# Designing a minibinder against a VapC9 PIN-like domain

The target is an archaeal VapC9 PIN-like domain-containing protein.

Target sequence: MDLIIDACGWTAAVDASVNLDHALLPLVGRPTWLVPEGVREELSAIDLQRRGLLLALLDQRATVVEAPEAGLHPDDHIVDLAVQRRAATLTVDRGLKGRLIQAGCPVIEVVDGHRLRRIDP

Starting binder sequence: SREEEERAYQEILAAIERIIAERPENAYEQLSRAIREQGGSFRDGDAIMRVYRRNMAYLKARRAEARAAGDAVQEEFVSDLMTDLIQGFIQLMN

All structures and binding outcomes here are computed predictions, and none has been measured.

## The binder's C-terminal end and the target's arginines

Q: Do I90D, Q91W and N94K together undermine the predicted binding of the starting design, our first parent sequence?

A: Yes, severely, so none is kept. In binder helix 4, I90 rests against the target's hydrophobic V14, L53 and L57. Aspartate retains only L53 of these, and forms a salt bridge with target R50 while approaching the negative D15. Binder W91 only grazes target S17, and K94 trades a hydrogen bond to S17 for a salt bridge with D15. Putting charge on a hydrophobic patch is a plausible cost, though no substitution is tested alone.

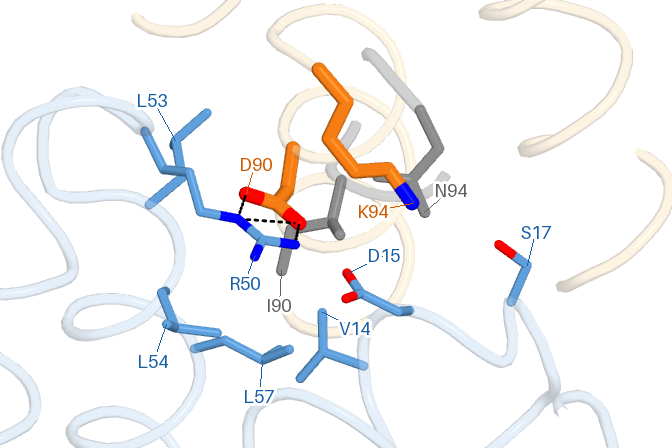
I90D and N94K near target V14, D15, S17, R50, L53 and L57, with old side chains gray, new ones orange and target residues blue. Throughout, dashed lines are the polar contacts of just the one model drawn; some don't hold up in repeat predictions, and the text doesn't count them.

Q: Is the D46W, D80Q mutant predicted to bind more strongly than the parent sequence, or more weakly?

A: More weakly, and it is set aside. Binder D46 in helix 3 and D80 in helix 4 form salt bridges with target R51 and R30, respectively. W46 finds no lasting partner, while Q80 hydrogen-bonds to target D21 and R30. These bonds apparently do not make up for the lost charge pairs.

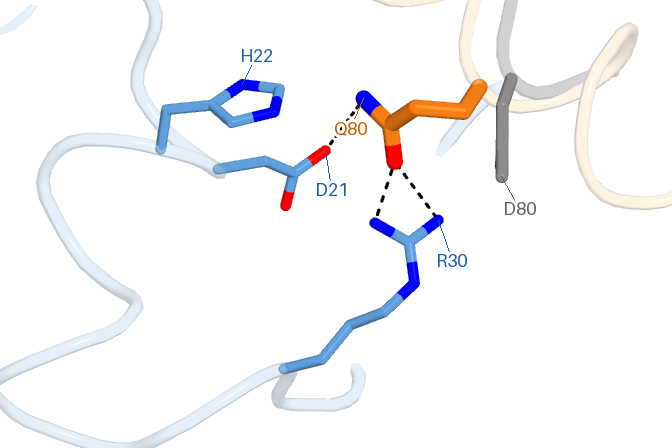
D80Q beside target D21, H22 and R30.

Q: Do Y28S, M49Q and M93D leave predicted binding unchanged?

A: No, it falls, and the parent sequence stays. Binder Y28, in helix 2, lies against target N19 and H22, contacts that serine loses. Binder M49 covers target R51 and L53, and M93 also leans on R51, whereas their polar replacements hardly reach the target. Nonpolar bulk may be useful even beside arginine, whose long side chain offers a packing surface as well as a charge.

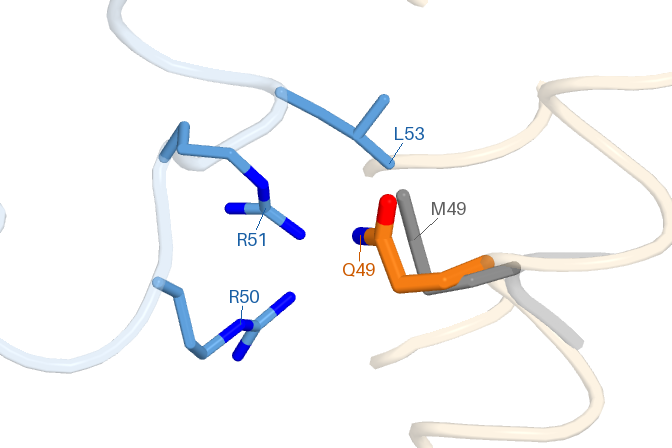
M49Q near target R50, R51 and L53.

## Helix 4 and the neighboring aromatic side chains

Q: Does combining D80N with I90L undercut the parent sequence's modelled binding?

A: Yes, it does, and the pair is dropped. Binder L90 reaches the same target residues as isoleucine: V14, L53 and L57. Neutral N80 gives up the salt bridge with target R30, and other contacts disappear, including binder D84's hydrogen bond to target N19. The contacts cast more suspicion on D80N, but this mutant cannot separate the two.

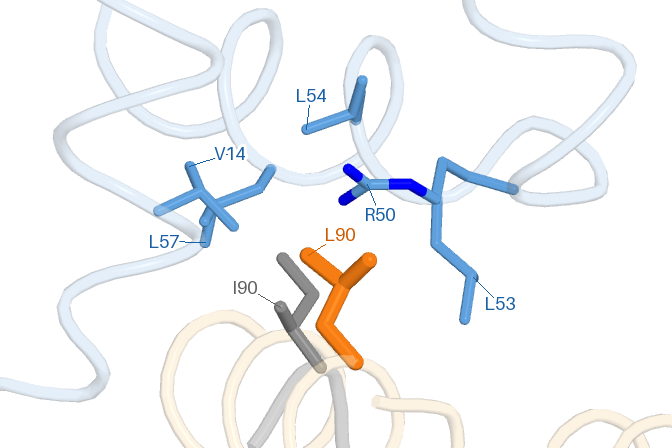
I90L among target V14, L53, L54 and L57.

Q: Which better describes the D80E, Q87W mutant: a stronger predicted binder than the parent sequence, or a weaker one?

A: A weaker one, so it is not adopted. Binder E80 still pairs with target R30. W87 spreads over target V14, V18, N19, L20 and L57 and hydrogen-bonds to N19 and D21, but loses glutamine's bond to the L20 backbone. Binder T83, D84 and I90 also lose contacts, so a broader footprint at one position need not improve the whole interface.

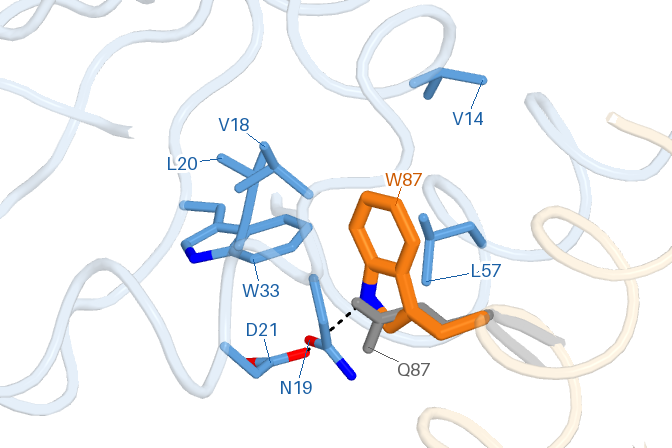
Q87W with target V14, V18, N19, L20, D21 and L57.

Q: Is computed binding the same after Y28F and Y52Q?

A: No, it drops sharply, and both are discarded. Without the hydroxyl, binder F28 sits against target V18 and N19 and leaves H22. Q52, in binder helix 3, still touches target L53, but with no aromatic ring. Binder Q87 also loses its hold on target N19 and the L20 backbone. Either substitution could be responsible.

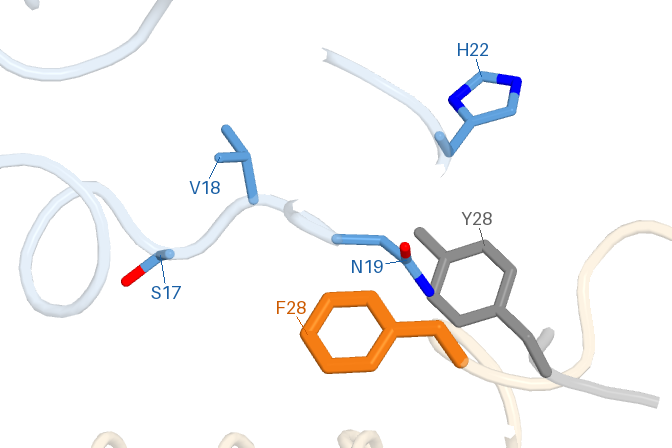
Y28F near target S17, V18, N19 and H22.

Q: Does D80E alone compromise the parent sequence's predicted binding?

A: Yes, greatly, so D80 stays. The salt bridge with target R30 survives, and the only contact lost is between binder Y28 and target H22. The contacts do not explain so large a drop. The milder decline with D80E and Q87W together suggests that W87 may partly offset this substitution.

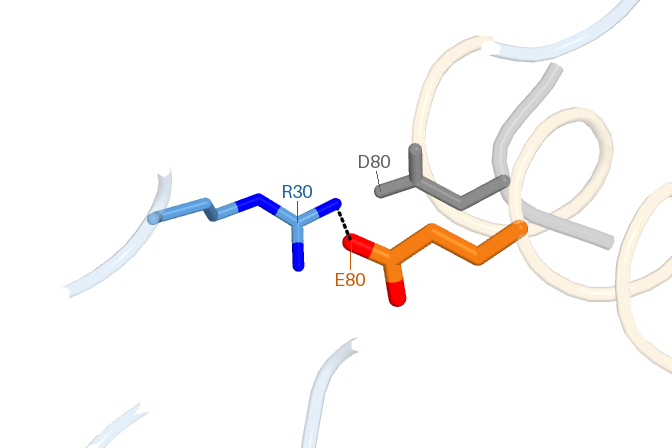
D80E beside target R30.

Q: Should we expect Y28W to give a stronger binder than the parent sequence, or a weaker one?

A: A stronger one is predicted, and this mutant becomes the parent sequence. Binder W28 lies against target N19 and H22, just as tyrosine does, and binder Q87 gains a hydrogen bond to N19. The larger indole ring probably covers this polar surface more fully.

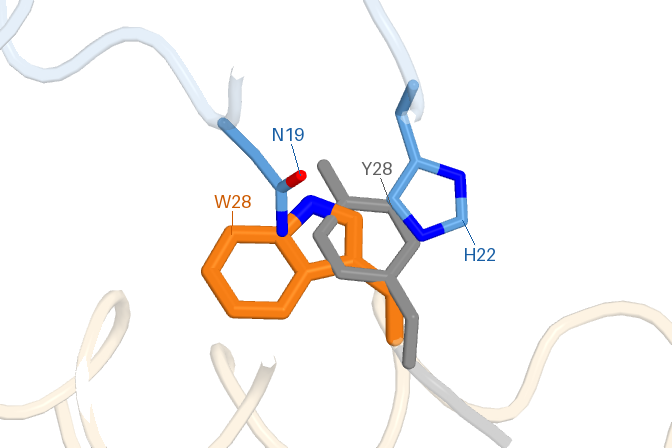
Y28W against target N19 and H22.

## Opposite the target's Q60

Q: Does S79D leave modelled binding unchanged?

A: Yes, essentially, so the parent sequence keeps serine. In binder helix 4, S79 hydrogen-bonds to target Q60 through both backbone and side-chain interactions, and aspartate preserves them. Binder Q87's hydrogen bond to target N19 disappears without evident cost.

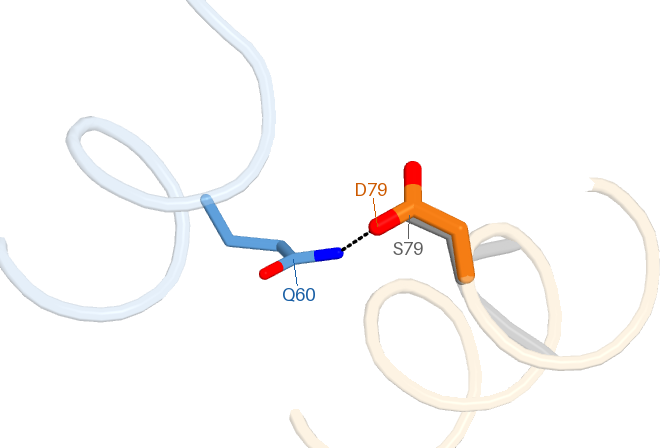
S79D beside target Q60.

Q: Does S79L undermine the binding predicted for the parent sequence?

A: Yes, by a wide margin, and it is rejected. Leucine's side chain cannot hydrogen-bond, and binder L79 merely brushes target Q60. Binder I86 also loses Q60, while D80 leaves target R30 and approaches the negative D21. Taken with S79D, this suggests that the position needs a small polar residue able to engage Q60.

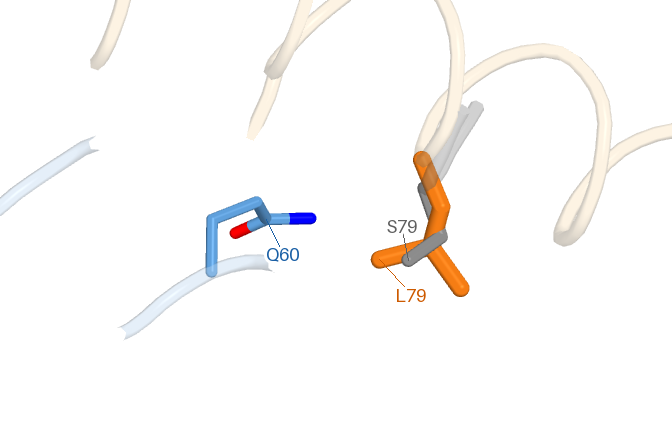
S79L beside target Q60.

## Around the target's N19 and L53

Q: Is the W28R, N94Q mutant a stronger or a weaker predicted binder than the parent sequence?

A: Weaker, so neither substitution is retained. Binder R28 touches target N19 but not H22. Q94, in the binder's terminal loop, replaces glancing contacts with a hydrogen bond to target D15. Farther away, binder S79, D80 and T83 lose interactions with target Q60, R30 and R61, respectively, perhaps because helix 4 sits differently.

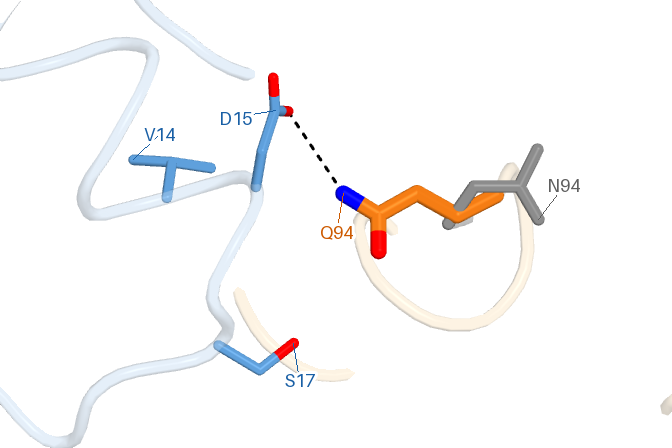
N94Q near target V14, D15 and S17.

Q: Does predicted binding hold steady with Y52F?

A: Yes, it is about the same, and the parent sequence stands. Binder F52 rests on target L53 as tyrosine does. The hydroxyl appears dispensable, which makes sense opposite a leucine side chain that offers no hydrogen-bonding partner.

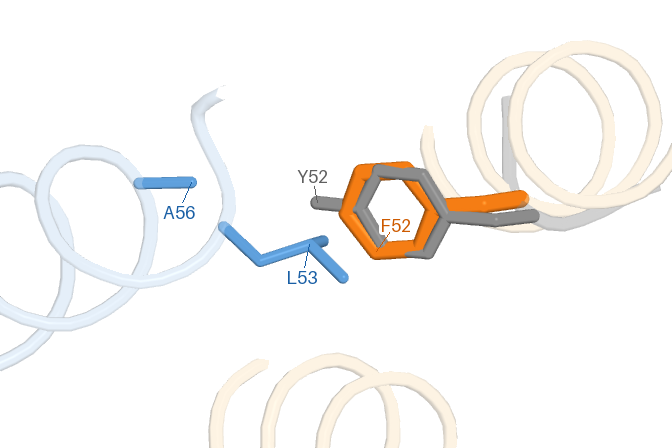
Y52F near target L53 and A56.

Q: Do W28R and I90L together erode the parent sequence's computed binding?

A: Yes, they do, and they are left behind. Binder R28 hydrogen-bonds to target N19 but again loses H22, while L90 keeps target L53 and exchanges L57 for R50. Binder S79, D80 and T83 lose the same interactions as in the other W28R mutant. That repetition points toward the arginine, although it is not tested alone.

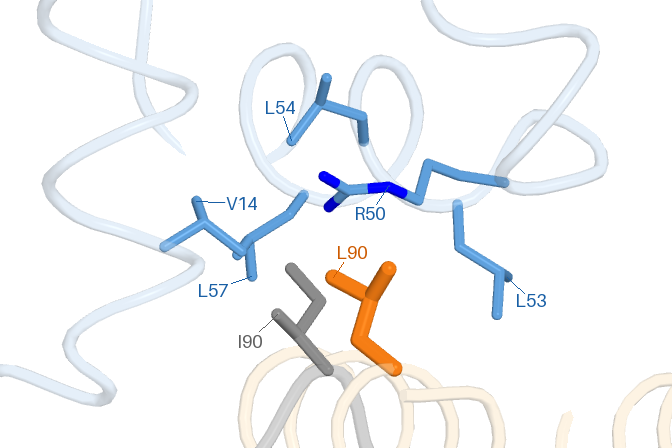
I90L with target R50, L53, L54 and L57.

## The surface around the target's L57 and R61

Q: Do Y52F, S79D and T83F together make a stronger predicted binder than the parent sequence, or a weaker one?

A: A stronger one, and all three enter the parent sequence. In binder helix 4, T83 contacts only target R61, whereas F83 reaches L20, D21, L57, Q60 and R61. Binder D79 keeps a hydrogen bond to Q60 and adds a salt bridge with R61, and F52 stays on target L53. Binder E76 and D80 gain salt bridges with target R30 and R61, respectively, though D80 nears target D21 and binder Q87 loses target N19.

Since Y52F and S79D are each neutral alone, a reasonable inference is that the F83 ring fills space that threonine leaves open. The substitutions may also cooperate, as D79's new salt bridge hints.

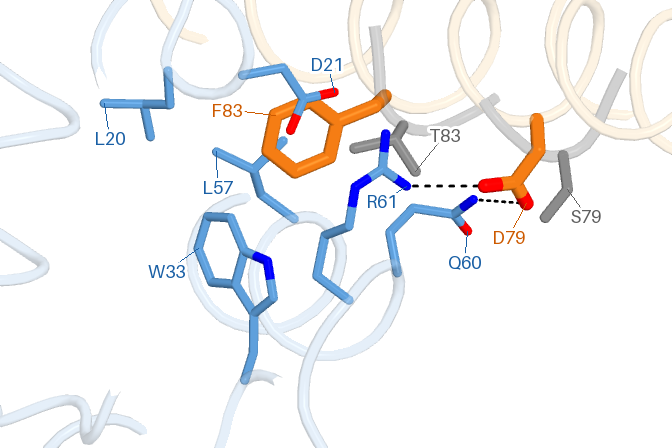
T83F and S79D with target L20, D21, L57, Q60 and R61.

## Behind the binding face

Q: Do E11G and G39L leave predicted binding where it is?

A: No, it rises, and both join the parent sequence. Neither position 11 in binder helix 1 nor position 39 in helix 2 holds a persistent target contact, before or after. Elsewhere, binder Q91 gains a hydrogen bond to the backbone of target V18, and binder D84 approaches the like-charged target D21. An indirect effect on helix arrangement is possible, but the contacts leave the cause unresolved.

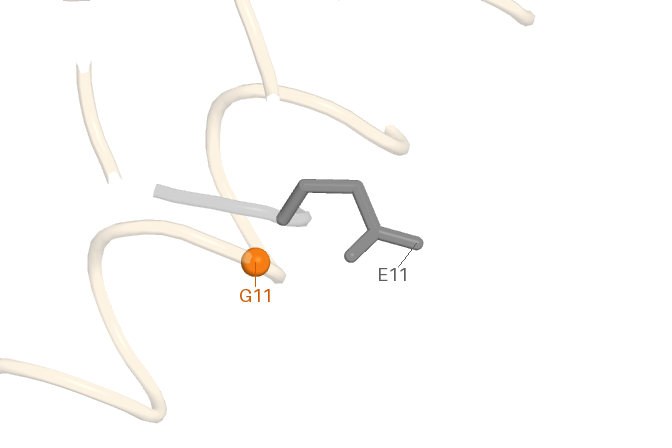
E11G in the binder, with no target residue near enough to draw.

## The salt bridges and the hydrophobic patch

Q: Do D46N and D80Y undermine the modelled binding of this parent sequence?

A: No, the mutant keeps pace, though it is not adopted. Binder N46 replaces the salt bridge to target R51 with a hydrogen bond. Y80 hydrogen-bonds to target R30 and lies along R30 and R61. Added packing and relief from repulsion by target D21 may balance the lost salt bridges in this background.

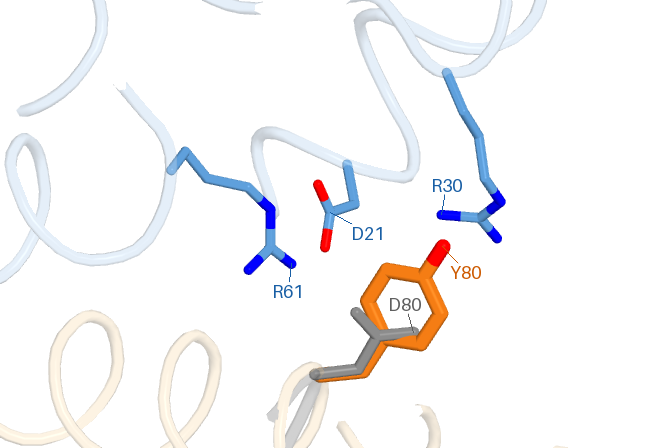
D80Y among target D21, R30 and R61.

Q: Is I90L alone predicted to strengthen binding or to weaken it?

A: Neither; the prediction is about equivalent, and I90 stays. Both isomers fit against target V14, L53 and L57, so branching seems to matter little here. This suggests that the earlier I90L mutants suffer from their accompanying substitutions, although their parent sequences differ from this one.

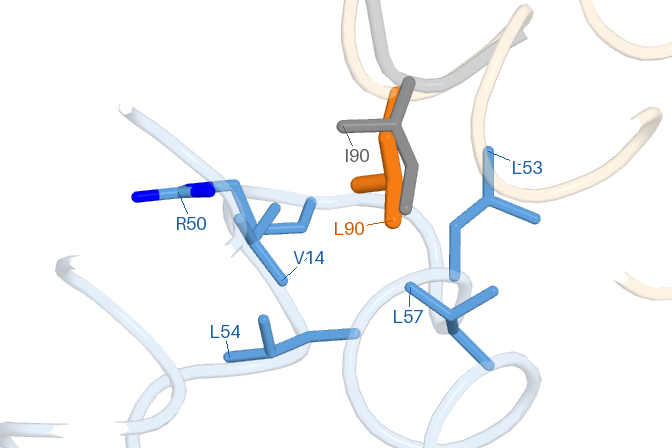
I90L against target V14, L53 and L57.

## The whole interface

The best design carries E11G, Y28W, G39L, Y52F, S79D and T83F, and is predicted to bind far better than the start.

Final binder sequence: SREEEERAYQGILAAIERIIAERPENAWEQLSRAIREQLGSFRDGDAIMRVFRRNMAYLKARRAEARAAGDAVQEEFVDDLMFDLIQGFIQLMN

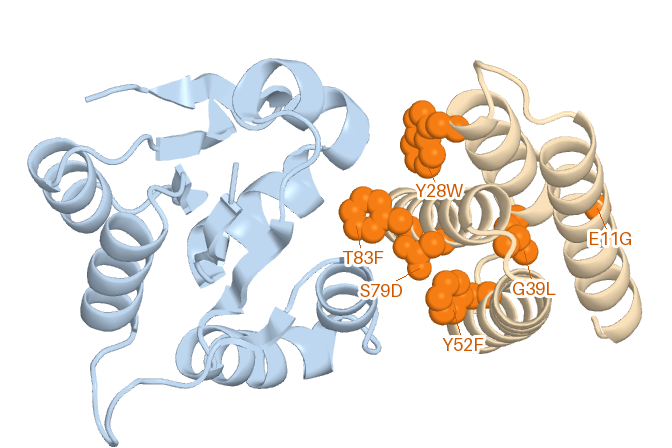
The final complex, with the target pale blue, the binder pale orange and side chains that differ from the start as orange spheres.

The predictions favor a hydrophobic center on binder helix 4: phenylalanine at 83 reaching target L20 and L57, isoleucine at 86 against A56 and L57, and isoleucine or leucine at 90 over V14, L53 and L57. Beside it, binder M49, M93 and an aromatic residue at 52 cover the target's R51 and L53. At binder position 28, tryptophan is the best residue tried against target N19 and H22.

Around this center, they favor polar partners: serine or aspartate at binder 79 for target Q60, glutamine at 87 for the target's L20 backbone, and acids at 46, 76 and 80 facing the target's arginines. In the final background, the hydrogen-bonding pair N46 and Y80 serves about as well.

The clearest substitutions to avoid are S79L and D80E, each predicted to be very costly alone in the background tested. Charge at binder 90, serine or arginine at 28, and polar replacements at 49, 52 and 93 also look unfavorable, though that evidence comes only from combined substitutions.